The target, a STAS/SEC14 domain-containing protein from Lachnospiraceae: MIDLYGIVSIPFLKKSAFTGSFRKMRYRLEKVVVEGEERLKATFWWRDVCWEKVLNDEKHSADFSFDKEGLEKAVAWLNQDYEKENKPEE

The starting nanobody: QVQLVESGGGLVQPGGSLRLSCAASGFTFSDYNMNWYRQVPGQGLEWVTSIGYSGRTAYADSVKGRFTVSRDNPKSTVSLQMNSLKPEDTGVYYCMAWSDYDYDEGHWGQGTQVTVSS

Predicted starting complex, target first:
């Protein structure tokens, strides 16, 4: 499962997006601003292509609070969706 | 007071190597997660590598197999060994520290210049 504790942080996400992979899942974490409020947007996709080439209708996204708790929930969300779609090791 | 000081940058030819160091003081280093970022003039900040307080590492795809991050908790340092350097690795390299108890702003160094040019 994906574990980004110690690697990705809110101070980093204030300055840059993070893109990673876990087996066949590719994902991105980024700060977005919605109506003046900072949010954490998590996106994943299944094709082995970079963010710039993945099509919008291939992206699966959710947003979370832009803080430590929201980052933890975003990682849990990525893992839950991976497990729901792709649990090949059972 | 918290301080992070990067060193080891310089001018190197393509294919060469450099070893960057980040010396930390003013906090309990072994509790902190350490990151390296770089900035190319006219472009945004790019994540390069991280090493967590437990020693777990991660690397950007662009540097995997060429860069190695390590930490020495007794010496309060994190190091970045950069091999097979390319012109696109040129930039100012920053170290950053954060923890569960100090996560709002993080602590940033002032950076060290790496230039890869023939």
């Amino acid at each position: 499962m994906i574990d980004l504790y110690g690697i990705v942080s809110i101070p980093f996400l204030k300055k840059s997006a993070f893109t990673g992979s876990f087996r066949k899942m590719r994902y991105r974490l980024e700060k977005v601003v919605v109506e003046g409020e900072e949010r954490l947007k998590a996106t994943f996709w299944w094709r082995d292509v970079c963010w710039e080439k993945v099509l919008n209708d291939e992206k699966h996204s959710a947003d979370f609070s832009f803080d430590k708790e929201g980052l933890e929930k975003a990682v849990a969300w990525l893992n839950q969706d991976y497990e729901k779609e792709n649990k090949p090791e059972e | 007071q918290v301080q992070l000081v990067e060193s080891g940058g310089g001018l190197v030819q393509p294919g060469g190597s450099l070893r960057l160091s980040c010396a930390a003081s003013g906090f309990t280093f072994s509790d902190y997660n350490m990151n390296w970022y770089r900035q190319v003039p006219g472009q945004g900040l790019e994540w390069v590598t991280s090493i967590g307080y437990s020693g777990r590492t991660a690397y950007a795809d662009s540097v995997k197999g060429r860069f190695t991050v390590s930490r020495d908790n007794p010496k309060s340092t994190v190091s970045l060994q950069m091999n097979s350097l390319k012109p696109e690795d040129t930039g100012v390299y920053y170290c950053m520290a954060w923890s569960d108890y100090d996560y709002d702003e993080g602590h940033w160094g002032q950076g060290t210049q790496v230039t890869v040019s023939s």

The site runs from the target's loop at Tyr5, Gly6 and Ile7, through a helical stretch carrying Pro11, Phe12, Lys14 and Lys15, to Phe18 on a strand. Target Lys68 joins from another helix. The nanobody's CDR1 and CDR2 meet the loop, framework residues Tyr37, Leu45, Trp47 and Trp108 cover the area around target Phe12 and Lys15, and CDR3 reaches across to target Lys68.

Nothing here is measured in a lab: every structure and outcome is a computed prediction. Numbering is sequential along each chain rather than by an antibody scheme, and residues are the nanobody's unless marked as the target's. The starting design is the first lead.

The design p.Arg56Trp + p.Trp98Gln is predicted to impair binding. Arg56 in CDR2 forms a salt bridge with target Asp3, and Trp98 in CDR3 rests against target Gly6 and Ser9. With both replaced, no reliable complex emerges, and neither mutation can be singled out.

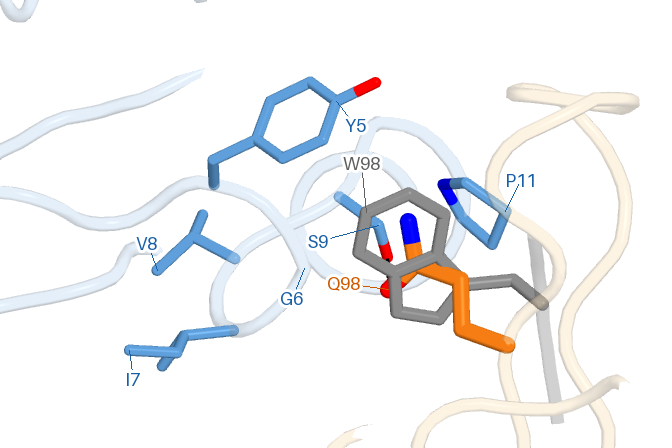
Position 98 in p.Trp98Gln beside target Gly6 and Ser9, with the old side chain gray, the new one orange and the target blue. These views use one predicted model apiece and draw its polar contacts as dashes; the text follows the consensus of the predictions, so the two can differ.

On its own, p.Trp98Asp is expected to hurt, and the binding mode becomes uncertain. A broad ring can lie flat over a glycine, so a short, charged aspartate probably leaves that part of the target loop poorly covered.

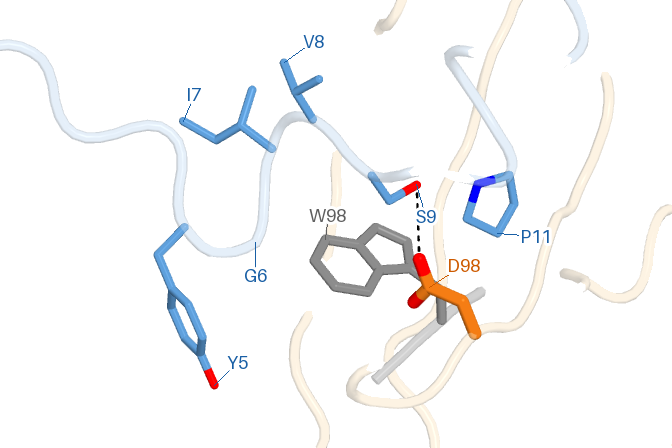
The p.Trp98Asp mutation near target Gly6, Ser9 and Pro11.

With p.Ala58Ile in CDR2, the design scores level with the current lead. Both side chains touch target Ile7. Trp98 now reaches that residue too, while Met96 loses target Pro11, so the extra bulk seems only to redistribute the packing.

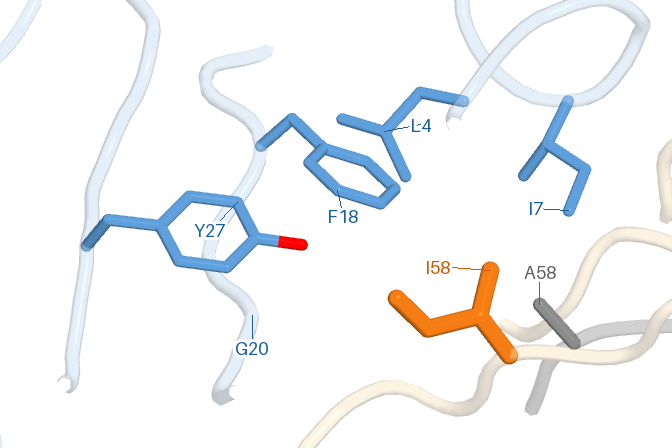
The p.Ala58Ile mutation with target Ile7 and Phe18.

The pair p.Arg56Lys + p.Gly106Val scores below the current lead. Lysine keeps the positive charge that faced target Asp3, while valine adds bulk where CDR3's Gly106 grazed target Pro11. The complex cannot be placed with confidence, leaving the cause open.

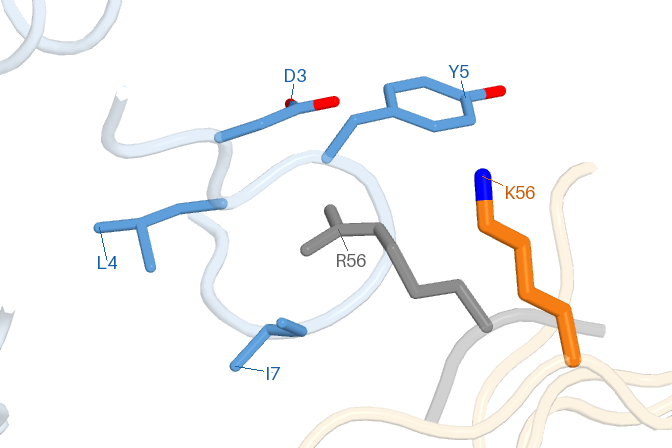
The p.Arg56Lys mutation with target Asp3 and Tyr5.

In CDR3, p.Asp104Glu is predicted to leave binding about the same. This position hydrogen-bonds to target Lys14 through its backbone, which either acid can supply. A new bond from Asn35 to the backbone of target Ile7 brings no evident gain.

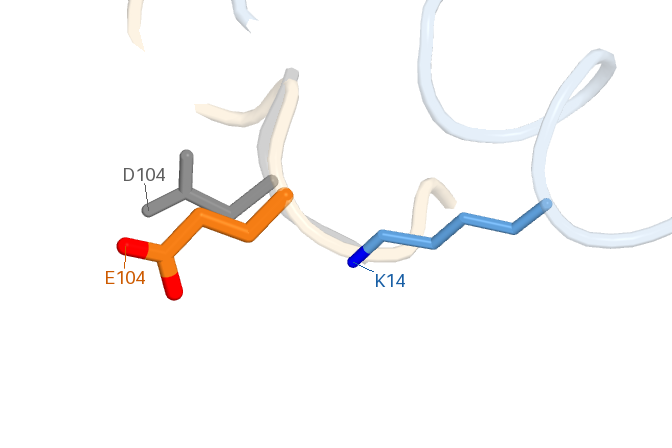
The p.Asp104Glu mutation beside target Lys14.

The CDR1 mutation p.Asn35Leu is expected to make little difference. Asparagine only brushes target Gly6 and Ile7, and the similarly sized, nonpolar leucine does likewise.

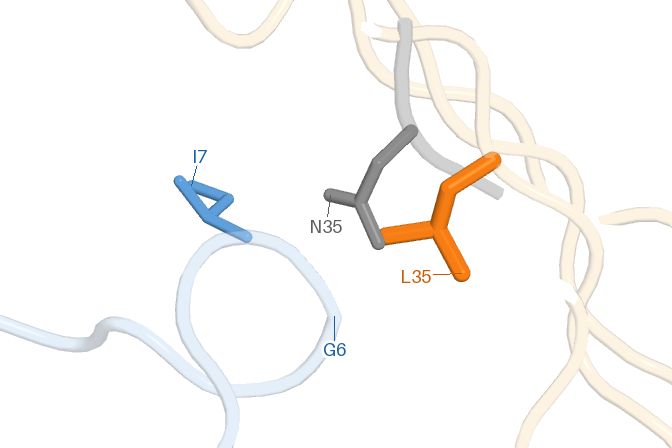
The p.Asn35Leu mutation beside target Gly6 and Ile7.

Together, p.Asn33Gln + p.Met96Tyr score on a par with the current lead. Gln33 in CDR1 turns packing on target Gly6 into a hydrogen bond with its backbone, but Tyr96 largely gives up methionine's fit against target Pro11 and Phe12. The nanobody shifts, bringing Tyr37 onto target Ile7 and Phe18 while breaking the salt bridges to target Asp3 and Lys68. Gains and losses appear to cancel.

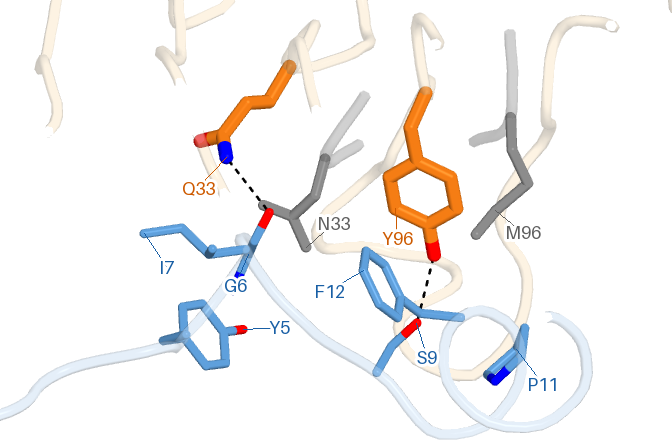
The p.Asn33Gln + p.Met96Tyr pair with target Gly6, Pro11 and Phe12.

Next, p.Asp104Leu is predicted to improve binding and becomes the current lead. The backbone bond to target Lys14 survives, and neighboring Glu105 gains a salt bridge to that lysine. Since glutamate at 104 made little difference, removing the charge may be what lets Glu105 settle into place.

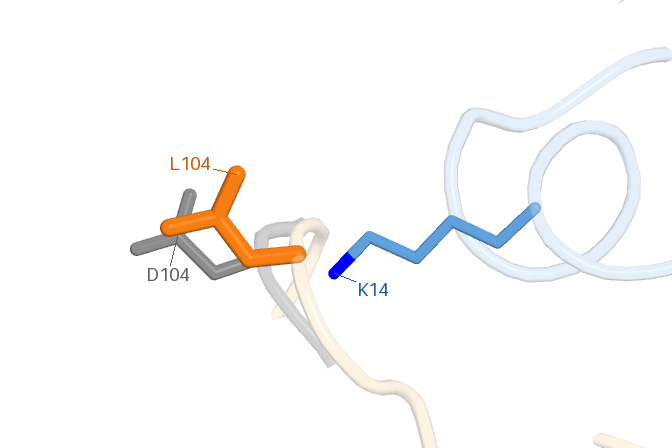
The p.Asp104Leu mutation beside target Lys14.

The combination p.Asn33Arg + p.Ala58Phe + p.Asp100Glu is expected to hurt. It enlarges the side chains facing target Gly6 and Ile7, and lengthens the CDR3 acid that hydrogen-bonds to target Tyr5 and pairs with target Lys68. Crowding is plausible, but there is no dependable model of the complex to show it.

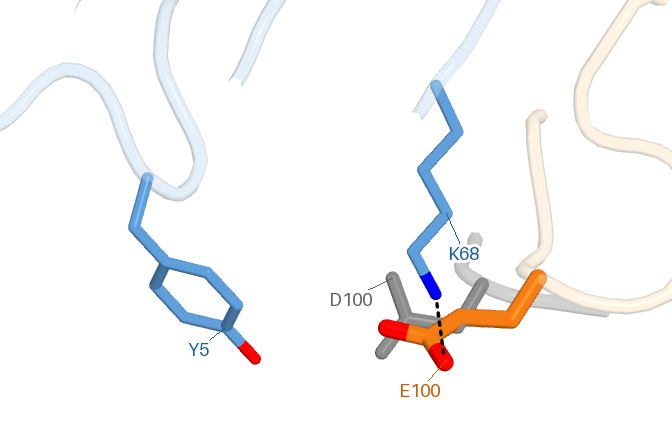
The p.Asp100Glu mutation with target Tyr5 and Lys68.

For p.Asn35Trp + p.Gly52Ser, predicted binding is essentially unchanged. Trp35 reaches much further than asparagine, bonding to the backbone of target Gly6 and Ile7 and packing against target Gly6 and Ser9. Ser52 in CDR2 loses glycine's faint touch on target Gly6. Elsewhere, Tyr37 gains a bond to target Ser9, but Asn33 leaves target Gly6 and Trp47 leaves target Phe18, perhaps offsetting the gains.

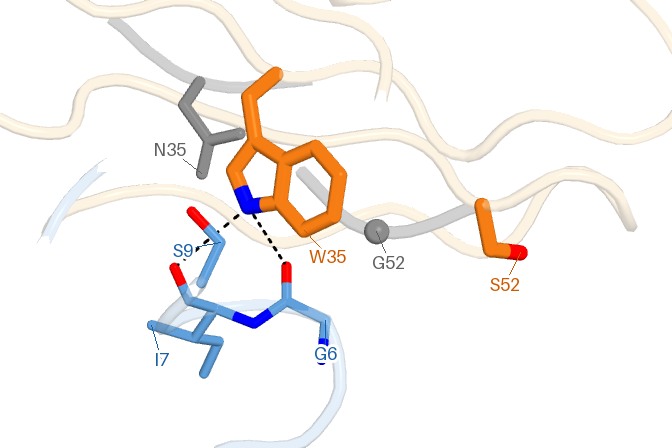
The p.Asn35Trp + p.Gly52Ser pair with target Gly6, Ile7 and Ser9.

The design p.Thr57Val + p.Gly106Ser scores far below the current lead and has no trustworthy binding mode. Thr57 in CDR2 has no lasting target contact and Gly106 only skims target Pro11, so contacts don't explain the drop. The nanobody's own loop shapes may be disturbed.

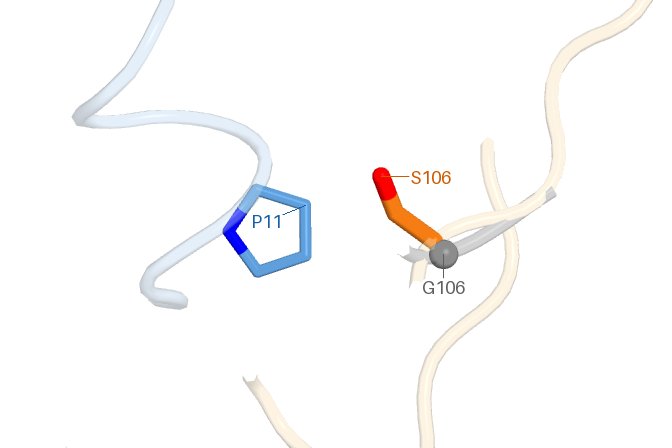
The p.Gly106Ser mutation near target Pro11, overlaid on the earlier design's pose.

In CDR2, p.Gly52Ile + p.Arg56Val is predicted to improve binding greatly, and takes the lead. Ile52 puts a hydrophobic side chain against target Tyr5 and Gly6, where glycine offered almost nothing. Val56 abandons target Asp3, showing that the salt bridge is dispensable in this setting. Asn35 gains a bond to the target loop's backbone as Ser50 loses one. The new packing is a likely contributor, though neither mutation is tested alone.

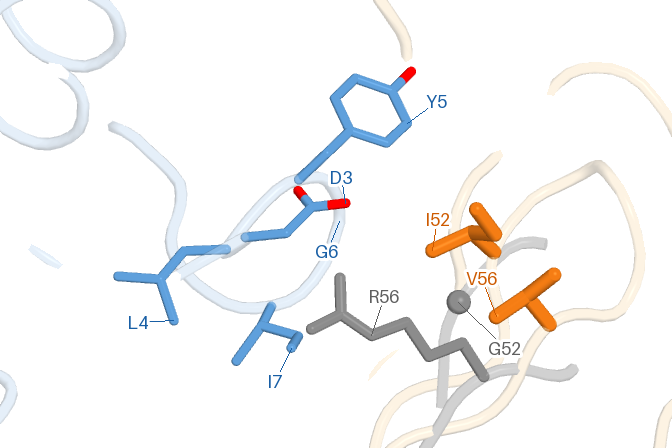
The p.Gly52Ile + p.Arg56Val pair with target Asp3, Tyr5 and Gly6.

Adding p.Asn33His is expected to help, and it is carried forward. Histidine keeps asparagine's contact with target Gly6 and extends to target Tyr5. Its flat, polar ring probably suits the tyrosine, offering both packing and hydrogen bonding.

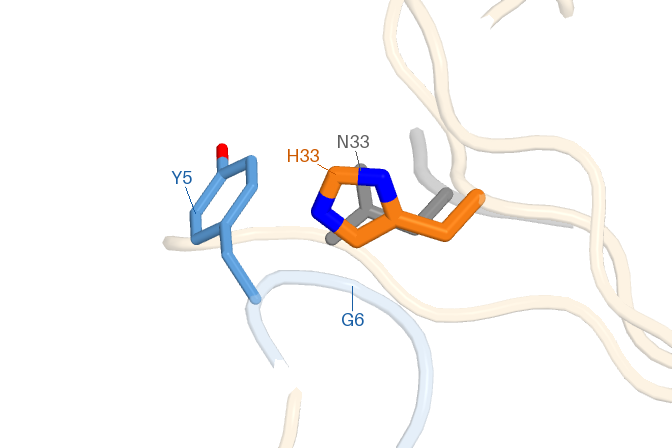
The p.Asn33His mutation with target Tyr5 and Gly6.

The triple p.Asn35Gly + p.Ala58His + p.Tyr103Trp scores above the current lead and replaces it. In CDR3, Tyr103 touched only target Lys68, whereas the larger Trp103 also covers target Ile10 and Asp67. His58 keeps alanine's contact with target Ile7. Gly35 drops the bond to the backbone of target Gly6, which Ser50 takes up, and some packing along that loop is lost. The wider tryptophan contact is an appealing explanation, but the three share the credit.

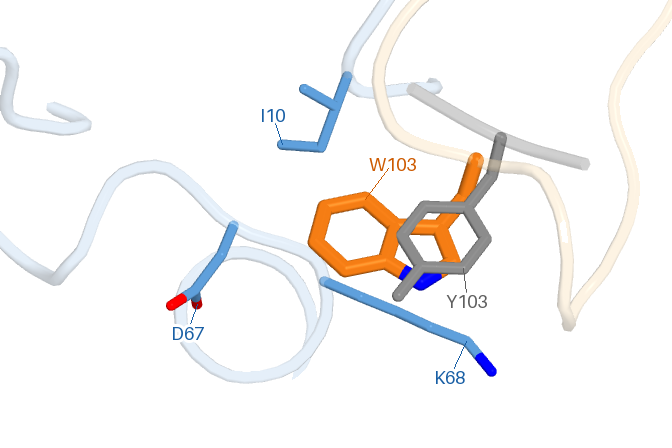
The p.Tyr103Trp mutation with target Ile10, Asp67 and Lys68.

With p.His58Lys + p.Trp98Asp + p.Trp103Asp, the design is predicted to impair binding. Lys58 still touches target Ile7 and adds a salt bridge to target Asp3, while Asp98 pairs with target Lys68. However, position 98 leaves target Gly6 and Ser9, position 103 leaves target Ile10 and Asp67, and packing on target Pro11 falls away. Exposed charge pairs seem a poor trade for two large rings.

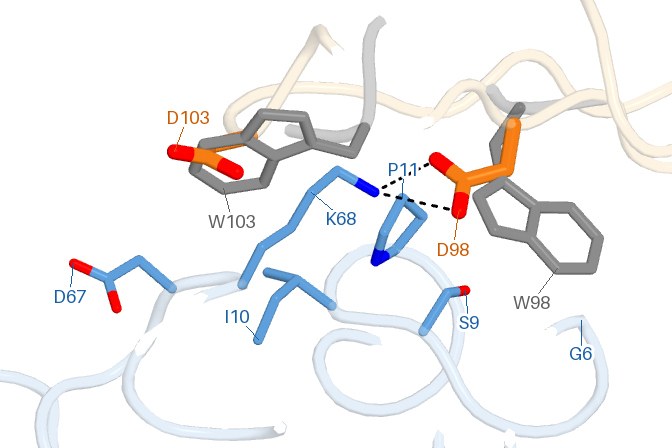
The p.Trp98Asp and p.Trp103Asp mutations with target Gly6, Ser9, Ile10 and Lys68.

The pair p.Asp100His + p.Gly106Lys is expected to hurt badly, and no convincing complex is predicted. It replaces the aspartate bonded to target Tyr5 and puts a long, charged side chain near target Pro11. Every design that alters either position fares worse, though always alongside other mutations.

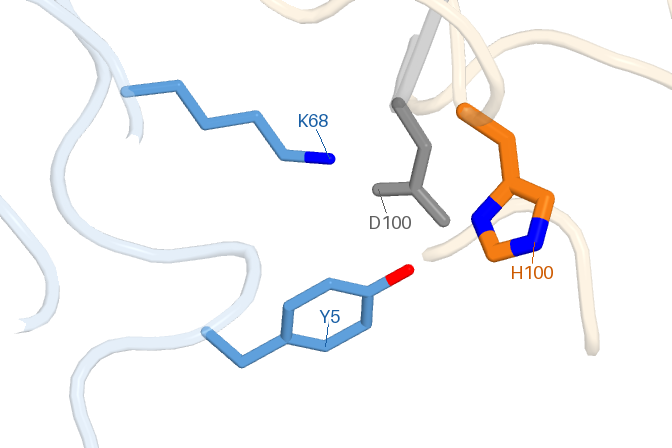
The p.Asp100His mutation with target Tyr5 and Lys68, overlaid on the earlier design's pose.

The best design overall carries p.Asn33His + p.Asn35Gly + p.Gly52Ile + p.Arg56Val + p.Ala58His + p.Tyr103Trp + p.Asp104Leu. It scores far above the start, with a confidently predicted interface.

Its sequence: QVQLVESGGGLVQPGGSLRLSCAASGFTFSDYHMGWYRQVPGQGLEWVTSIIYSGVTHYADSVKGRFTVSRDNPKSTVSLQMNSLKPEDTGVYYCMAWSDYDWLEGHWGQGTQVTVSS

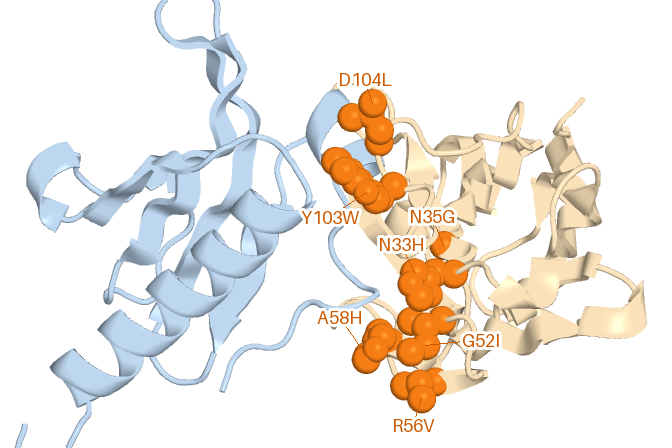
The final complex, with the target pale blue, the nanobody pale orange and the mutated side chains as orange spheres.

The predictions favor a binder that covers the target's Tyr5 to Ile7 loop with rings and hydrophobic side chains: histidine at 33, isoleucine at 52 and tryptophan at 98. Asp100 and His33 hydrogen-bond to target Tyr5, and Ser50 to the loop's backbone. Tyr37, Leu45, Trp47, Met96 and Trp108 supply the nonpolar surface around target Pro11, Phe12 and Lys15. The best design also has a large aromatic at 103, spanning target Ile10, Asp67 and Lys68, and uncharged leucine at 104, with Glu105 meeting target Lys14.

Positions 35 and 58 accept varied side chains, and a salt bridge to target Asp3 is optional. The predictions argue against trading the CDR3 tryptophans for acids and, less conclusively, against replacing Asp100 or giving Gly106 a side chain.